Interviewer: How does a binder grip a helix crowded with arginines, whose charged tips want polar partners while their stems offer nonpolar surface? That is the problem at this site on bacterial ribosome hibernation promoting factor.

The target is: MTSAPIVVSGVHLDLTDALKETVRAKVERLLRHNPRIIRVHVELVHTRCSDHRREFGAQIRLEIPGPDIVVREESDDLYKSIDILVDKVDRQLRRRHRLDKEKRNHPHPTDLGDLGRAA

The starting minibinder is: SDLEFRLLTKYLKIVRREARRARSRDELKEALLNAEDALIQAKEYKEVDPENADELSDMIDEAEAIISRLKRRLAQ

Backbone model:
């Protein structure tokens, strides 16, 4: 059985094999705990600007049943941006699970149904 | 554009209800984890959504109160 595809791309930065493997390892941890993920696309961006606090960006798009999860993060260090991004994604995946569980456990109102049966 | 705010609002409602209903130690631990997740997400989104900053501050305050109450119950 194959795992979900992980695509890593870069904009204005050197996407080395070491960098790709680091991103892949972190994303595979997410996939291990969330088997419903269909596909992952990570984009890493270097932006030259006077504000070094936003020099390195990372974005992830997760294809998952329901709406895609898209998260962005920027910082002065690429690996810092990736780590913060992964933490945010993990929290959003847990939130998605609880929201989906809520829909399954509370699918309909009950008060009007009782009134209909009395007739 | 307001999707994240609406999801956080719905999520906090679930967190509040589960915190109120939790009785066993396992239920309390789960409720605490969920409340801490909600707090982090509300703080993160407040940094990027000035239009809802007052409402997000209210969510943050509520999540912190829920966390404090759950920690007290777990310490007993």
């Amino acid at each position: 059985m194959t795992s979900a595809p992980i695509v890593v791309s870069g904009v204005h930065l050197d996407l080395t094999d070491a960098l790709k493997e680091t991103v892949r390892a972190k994303v595979e941890r997410l996939l291990r705990h969330n088997p419903r993920i269909i596909r992952v696309h990570v984009e890493l961006v270097h932006t030259r600007c006077s504000d070094h606090r936003r020099e390195f960006g990372a974005q992830i798009r997760l294809e998952i049943p329901g709406p895609d999860i898209v998260v962005r993060e920027e910082s002065d260090d690429l690996y810092k941006s990736i780590d913060i991004l992964v933490d945010k994604v993990d929290r959003q995946l847990r939130r998605r699970h609880r929201l989906d569980k809520e829909k399954r456990n509370h699918p309909h109102p009950t008060d009007l149904g009782d009134l209909g049966r009395a007739a | 554009s307001d999707l994240e705010f609406r999801l956080l609002t719905k999520y906090l409602k679930i967190v509040r209800r589960e915190a109120r209903r939790a009785r066993s130690r396992d239920e309390l631990k789960e409720a605490l984890l969920n409340a801490e997740d909600a707090l982090i997400q509300a703080k993160e989104y407040k940094e990027v959504d000035p239009e809802n900053a007052d409402e997000l501050s209210d969510m943050i305050d509520e999540a912190e109160a829920i966390i404090s109450r759950l920690k007290r119950r777990l310490a007993q």

Designer: All structures and outcomes here are computed predictions, with no experimental check. The binder's first helix begins against target R95, R98, L99 and E102, and its second, including positions 33 to 45, against K88, R91, R94 and R95. Residues we number above 60 are the target's; the rest are the binder's. Each round builds on the baseline, the best design so far.

Interviewer: I14 rests on L99 and E102, while E44 touches K88 and pairs with R91. Does I14E with E44Q enhance binding?

Designer: No, it reduces predicted binding. The binder sits differently, with E14 pairing with R95 and Q44 contacting P67 and D68. Moving an acid between helices may favor this other placement.

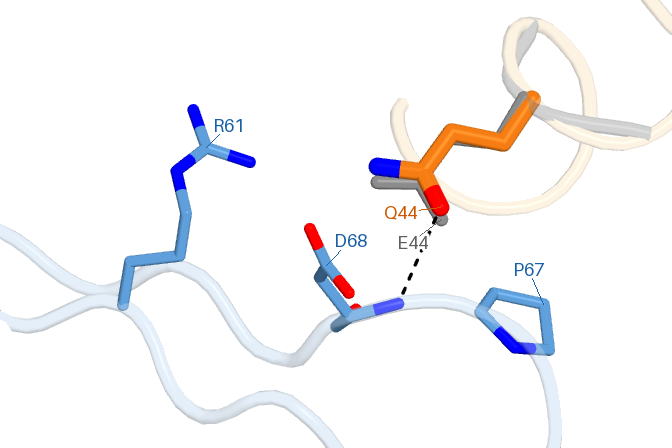
E44Q near target R61, P67 and D68, with the old side chain gray, the new orange and target residues blue. Dashes in these pictures mark polar contacts in a single prediction; the discussion ignores those that don't recur across predictions.

Interviewer: L7 lies against R95; E18 has no steady partner. True or false: the L7E, E18D variant binds less tightly.

Designer: False; it is predicted to bind more tightly, and becomes the baseline. E7 forms salt bridges with R95 and R96 and touches L99, while D18 pairs with R98. Either acid, or both, may help by matching the positive surface.

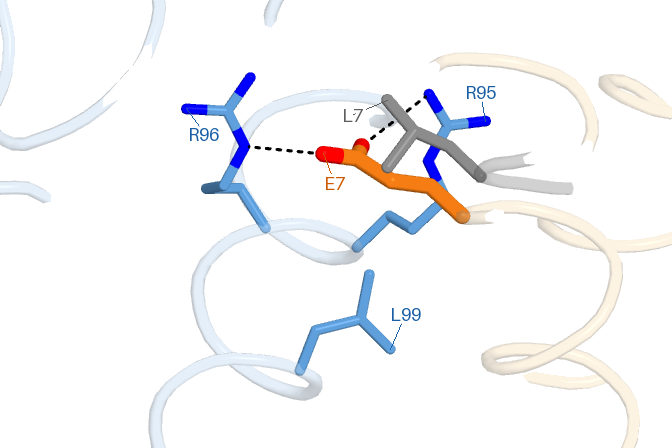
L7E with target R95, R96 and L99.

Interviewer: R17 pairs with E102 near the like-charged R98, and I40 leans on R91. Is R17Y with I40W worse at binding?

Designer: Yes, far worse in prediction, with no reliable placement. A lost salt bridge or tryptophan's bulk could be responsible.

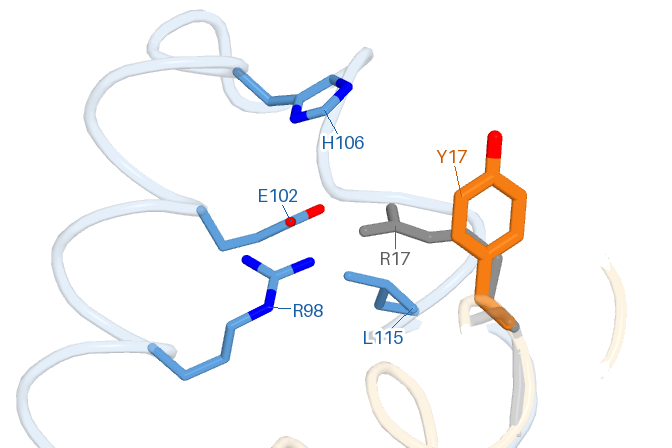
R17Y with target R98, E102 and H106.

Interviewer: L3 touches P67; D37 touches R91 and pairs with R94. Does L3T with D37K hold on more tightly?

Designer: Seemingly not; its modelled grip loosens drastically, leaving no clear pose. Lysine would put positive charge beside two arginines, probably turning attraction into repulsion.

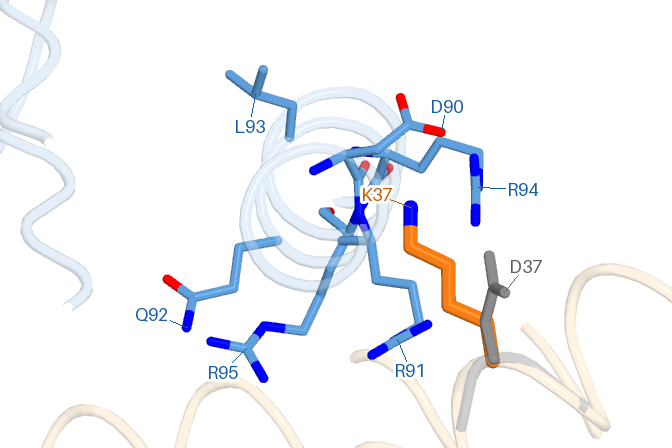
D37K with target R91, R94 and R95.

Interviewer: Y11 lies across R95 and R98, and K13 grazes L115 and G116. Evaluate Y11F with K13Y.

Designer: It probably underperforms the baseline badly, as no convincing complex is predicted. The old contacts don't reveal why.

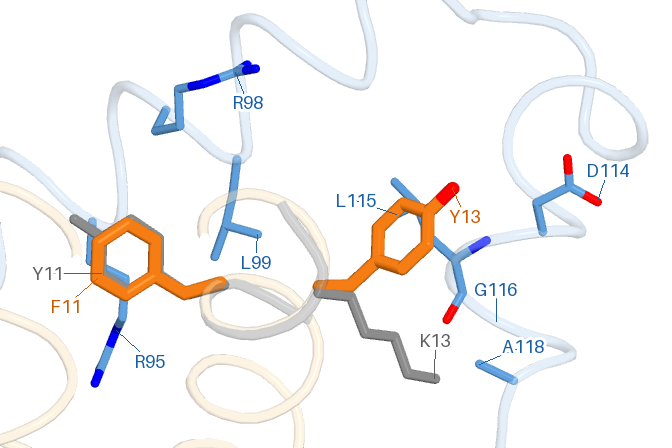
Y11F and K13Y with target R95, R98, L115 and G116.

Interviewer: Now Y11F, at that same arginine contact, joins E44D, at the K88 and R91 contact. In what direction, if any, would binding move?

Designer: Downward, by prediction. The binder repositions, with F11 on R91 and D44 lacking a steady partner. Aspartate keeps the charge but may lack glutamate's reach.

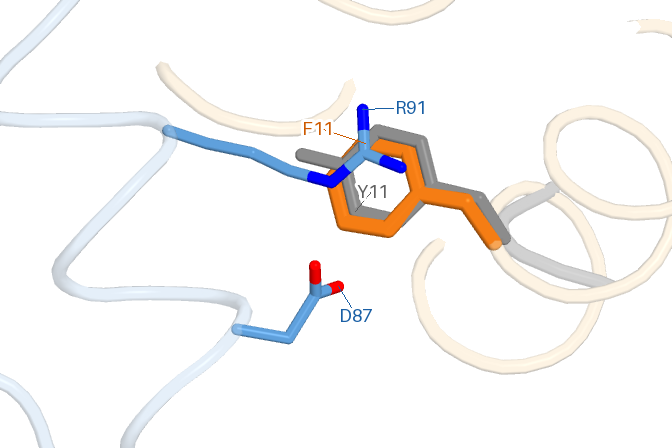
Y11F with target D87 and R91.

Interviewer: K13 only brushes the target, whereas E44 pairs with R91. Does K13V with E44I enhance binding?

Designer: No, predicted binding falls sharply, and placement is uncertain. Isoleucine cannot form that salt bridge, a plausible cause, though K13V may contribute.

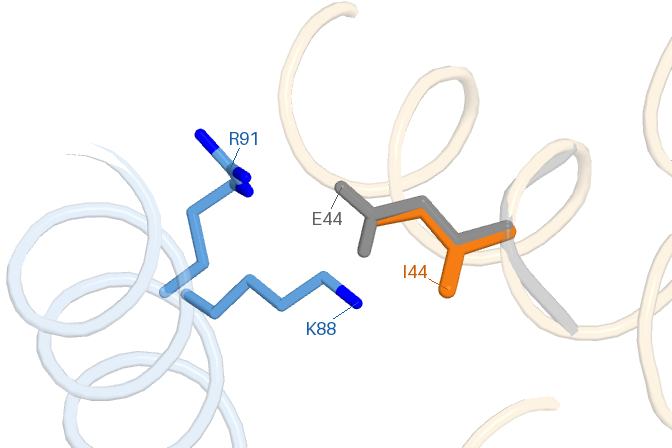
E44I with target K88 and R91.

Interviewer: L8 skims R95, and D37 pairs with R94. True or false: L8Y with D37I binds less tightly.

Designer: True, much less tightly in prediction, without a settled pose. As with D37K, removing the acid facing R94 is a likely cost.

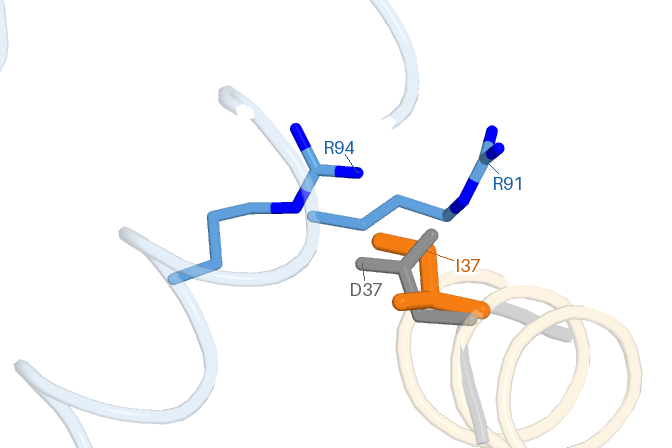
D37I with target R91 and R94.

Interviewer: Q41 hydrogen-bonds to R91's backbone and to R95, which L8 skims. Is L8W with Q41W worse at binding?

Designer: Yes, it is expected to be far worse, and no dependable arrangement emerges. Two large rings may crowd the interface, and tryptophan cannot reproduce glutamine's hydrogen bonding.

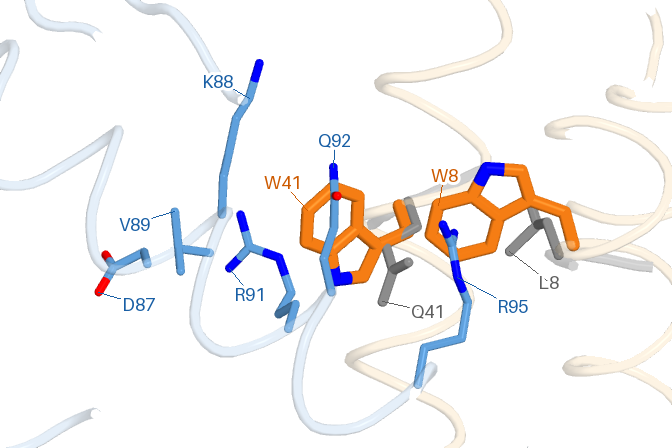
Q41W and L8W with target R91, Q92 and R95.

Interviewer: E4 now only grazes R95, while I14 rests on R98 and E102. Does E4R with I14A hold on more tightly?

Designer: Seemingly not; its computed grip is far looser, its position unresolved. Arginine may repel R95, and alanine may leave a packing gap.

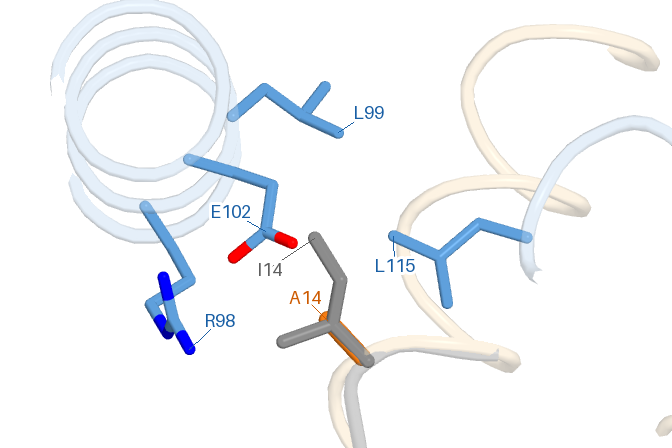
I14A with target R98, L99 and E102.

Interviewer: D18 pairs with R98, and I40 contacts R91. Evaluate D18E with I40W.

Designer: It probably falls far below the baseline, with no trustworthy predicted pose. Both I40W variants fare poorly, suggesting limited room, though neither isolates that substitution.

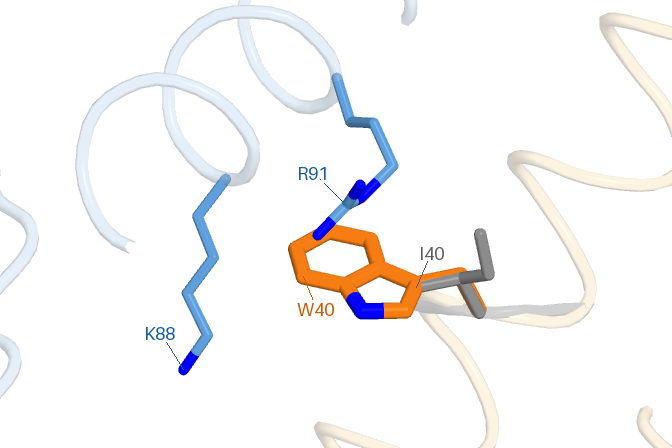
I40W with target K88 and R91.

Interviewer: K10 brushes L99; I14 meets R98 and E102. Which way, if any, would K10R with I14V move binding?

Designer: Upward, in prediction, so both are kept. R10 and V14 have the same partners as before. L33 gains contact with R94, while Q41 loses its R91 contacts and E44 leaves K88. The smaller valine may let the helices settle differently, but the contacts don't clearly explain the gain.

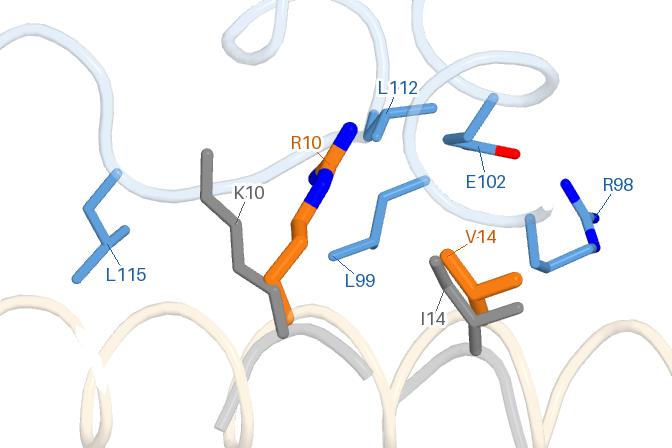
I14V and K10R with target R98, L99 and E102.

Interviewer: Y11 now covers R95, R98 and L99, and R17 still pairs with E102 near R98. Does Y11F with R17K enhance binding?

Designer: Yes, it enhances predicted binding, and both join the baseline. F11 and K17 retain those contacts, and Q41 regains its bond to R91's backbone. The tyrosine hydroxyl seems dispensable here, so the earlier Y11F losses may reflect the accompanying substitutions or the older baseline.

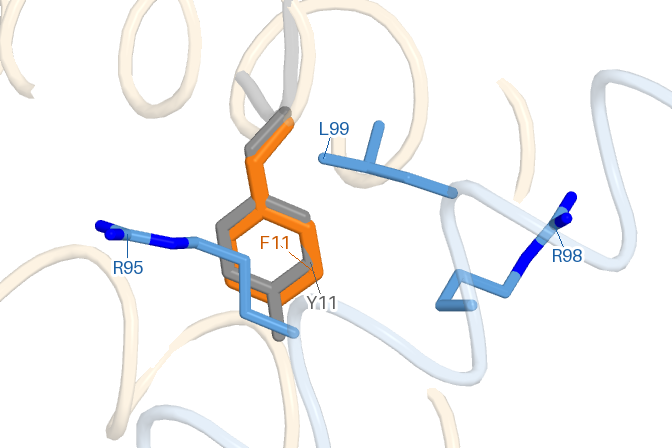
Y11F with target R95, R98 and L99.

Interviewer: D18 pairs with R98, and L33 rests on R94. True or false: D18Y with L33D binds less tightly.

Designer: True, far less tightly as modelled. Y18 merely grazes E102 and D33 has no steady partner, while E7 loses packing against R95 and V14 against R98. Giving up a salt bridge and a nonpolar contact together probably loosens the wider interface.

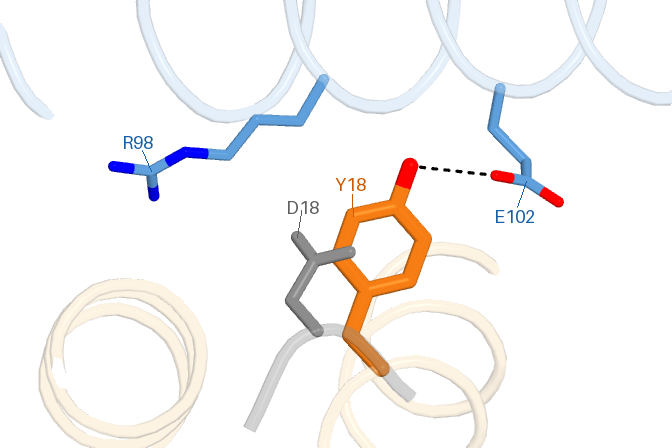
D18Y with target R98 and E102.

Interviewer: E7 bridges R95 and R96 and touches L99; L8 skims R95. Is E7D with L8G worse at binding?

Designer: Yes, far worse by prediction. The binder shifts, D7 only brushes L99, G8 has no steady contact, and Q41 loses its backbone bond. Aspartate may be too short, and glycine may destabilize the helix.

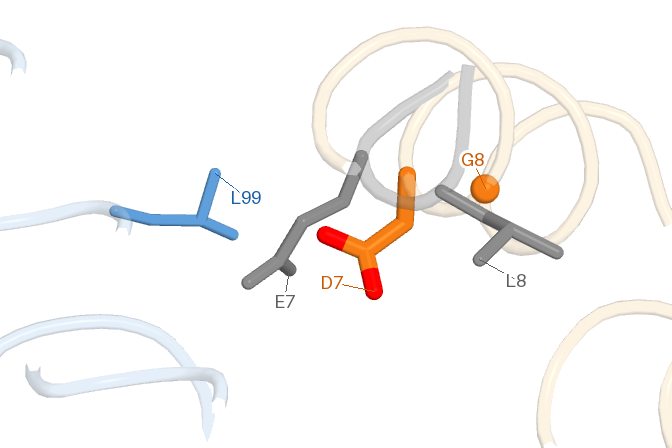
E7D and L8G with target L99.

Interviewer: V14 sits against R98 and E102, and D37 against R91 and R94. Does V14E with D37W hold on more tightly?

Designer: Seemingly not; the predicted grip weakens greatly, with no definite placement. E14 could repel E102, and R94 again loses its acidic partner.

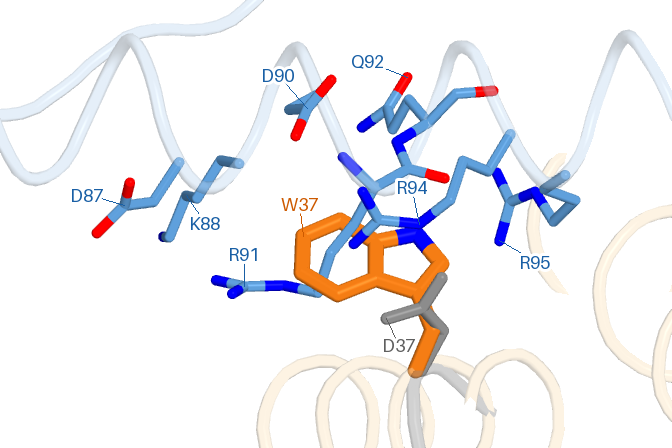
D37W with target R91, R94 and R95.

Interviewer: With V14 on R98 and E102, and Q41 bonded to R91 and R95, evaluate V14R with Q41V.

Designer: It probably trails the baseline by a wide margin, and the modelled complex is unreliable. Arginine may repel R98, while valine's side chain cannot hydrogen-bond.

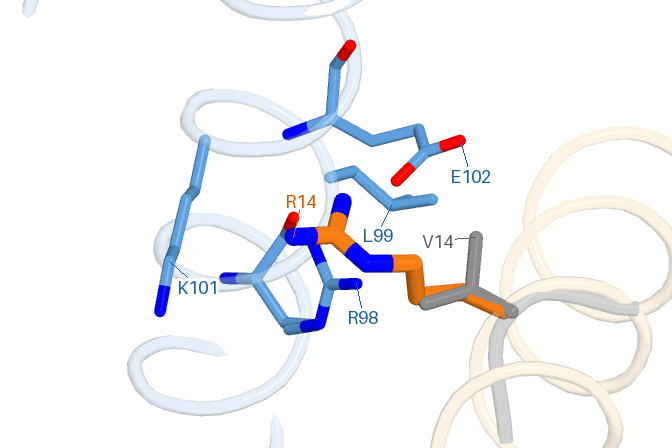
V14R with target R98, K101 and E102.

Interviewer: F11 covers R95, R98 and L99, and K17 pairs with E102. In what direction would F11D with K17R move binding?

Designer: Steeply downward in prediction, with no credible pose. Earlier baselines accommodate R17, so losing the ring is the likelier cause, even with an acid in its place.

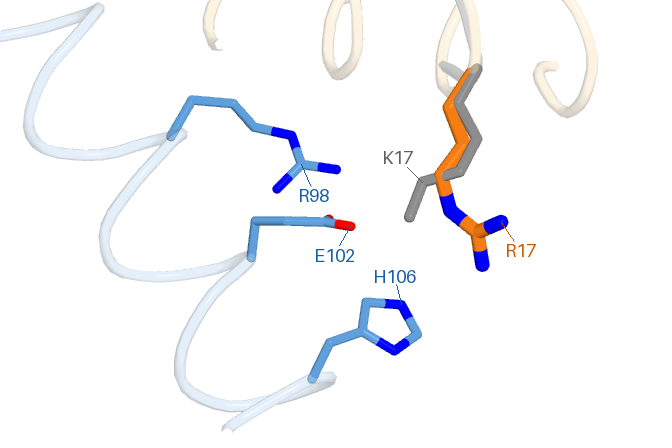
K17R with target R98, E102 and H106.

Interviewer: F11 covers that same patch, and I40 leans on R91. Does F11L with I40Y enhance binding?

Designer: No, it greatly reduces expected binding, and the binder finds no clear seat. Leucine lacks the flat face that suits arginines, and another aromatic at 40 may crowd R91.

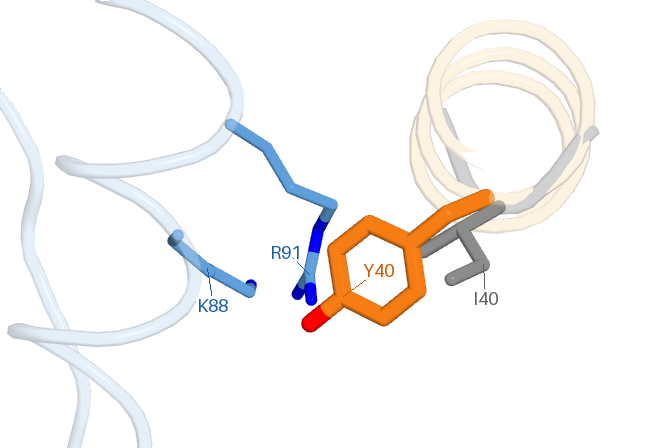
I40Y with target K88 and R91.

Interviewer: Which design comes out best?

Designer: The one carrying L7E, K10R, Y11F, I14V, R17K and E18D. It is predicted to bind far better than the start, with a confidently modelled interface.

Its sequence is: SDLEFRELTRFLKVVRKDARRARSRDELKEALLNAEDALIQAKEYKEVDPENADELSDMIDEAEAIISRLKRRLAQ

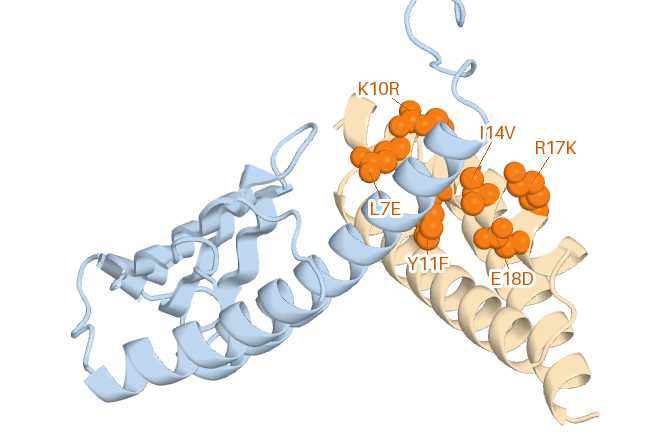
The final complex, with the target pale blue, the binder pale orange and substituted side chains as orange spheres.

Interviewer: What does this target want from a binder?

Designer: The predictions favor acids of suitable reach facing its arginines: E7 for R95 and R96, D18 for R98, D37 for R94 and E44 for R91. Between them they favor nonpolar packing, with an aromatic ring at 11 and aliphatic side chains at 14, 33 and 40. Q41 and Y45 supply hydrogen bonds to R95, and a basic residue at 17 meets E102.

They disfavor positive charge at 4 or 37, either charge at 14, bulky rings at 40, shorter acids at 7 or 44, and acids in place of packing residues. Because every round pairs two substitutions, each of these preferences remains an inference.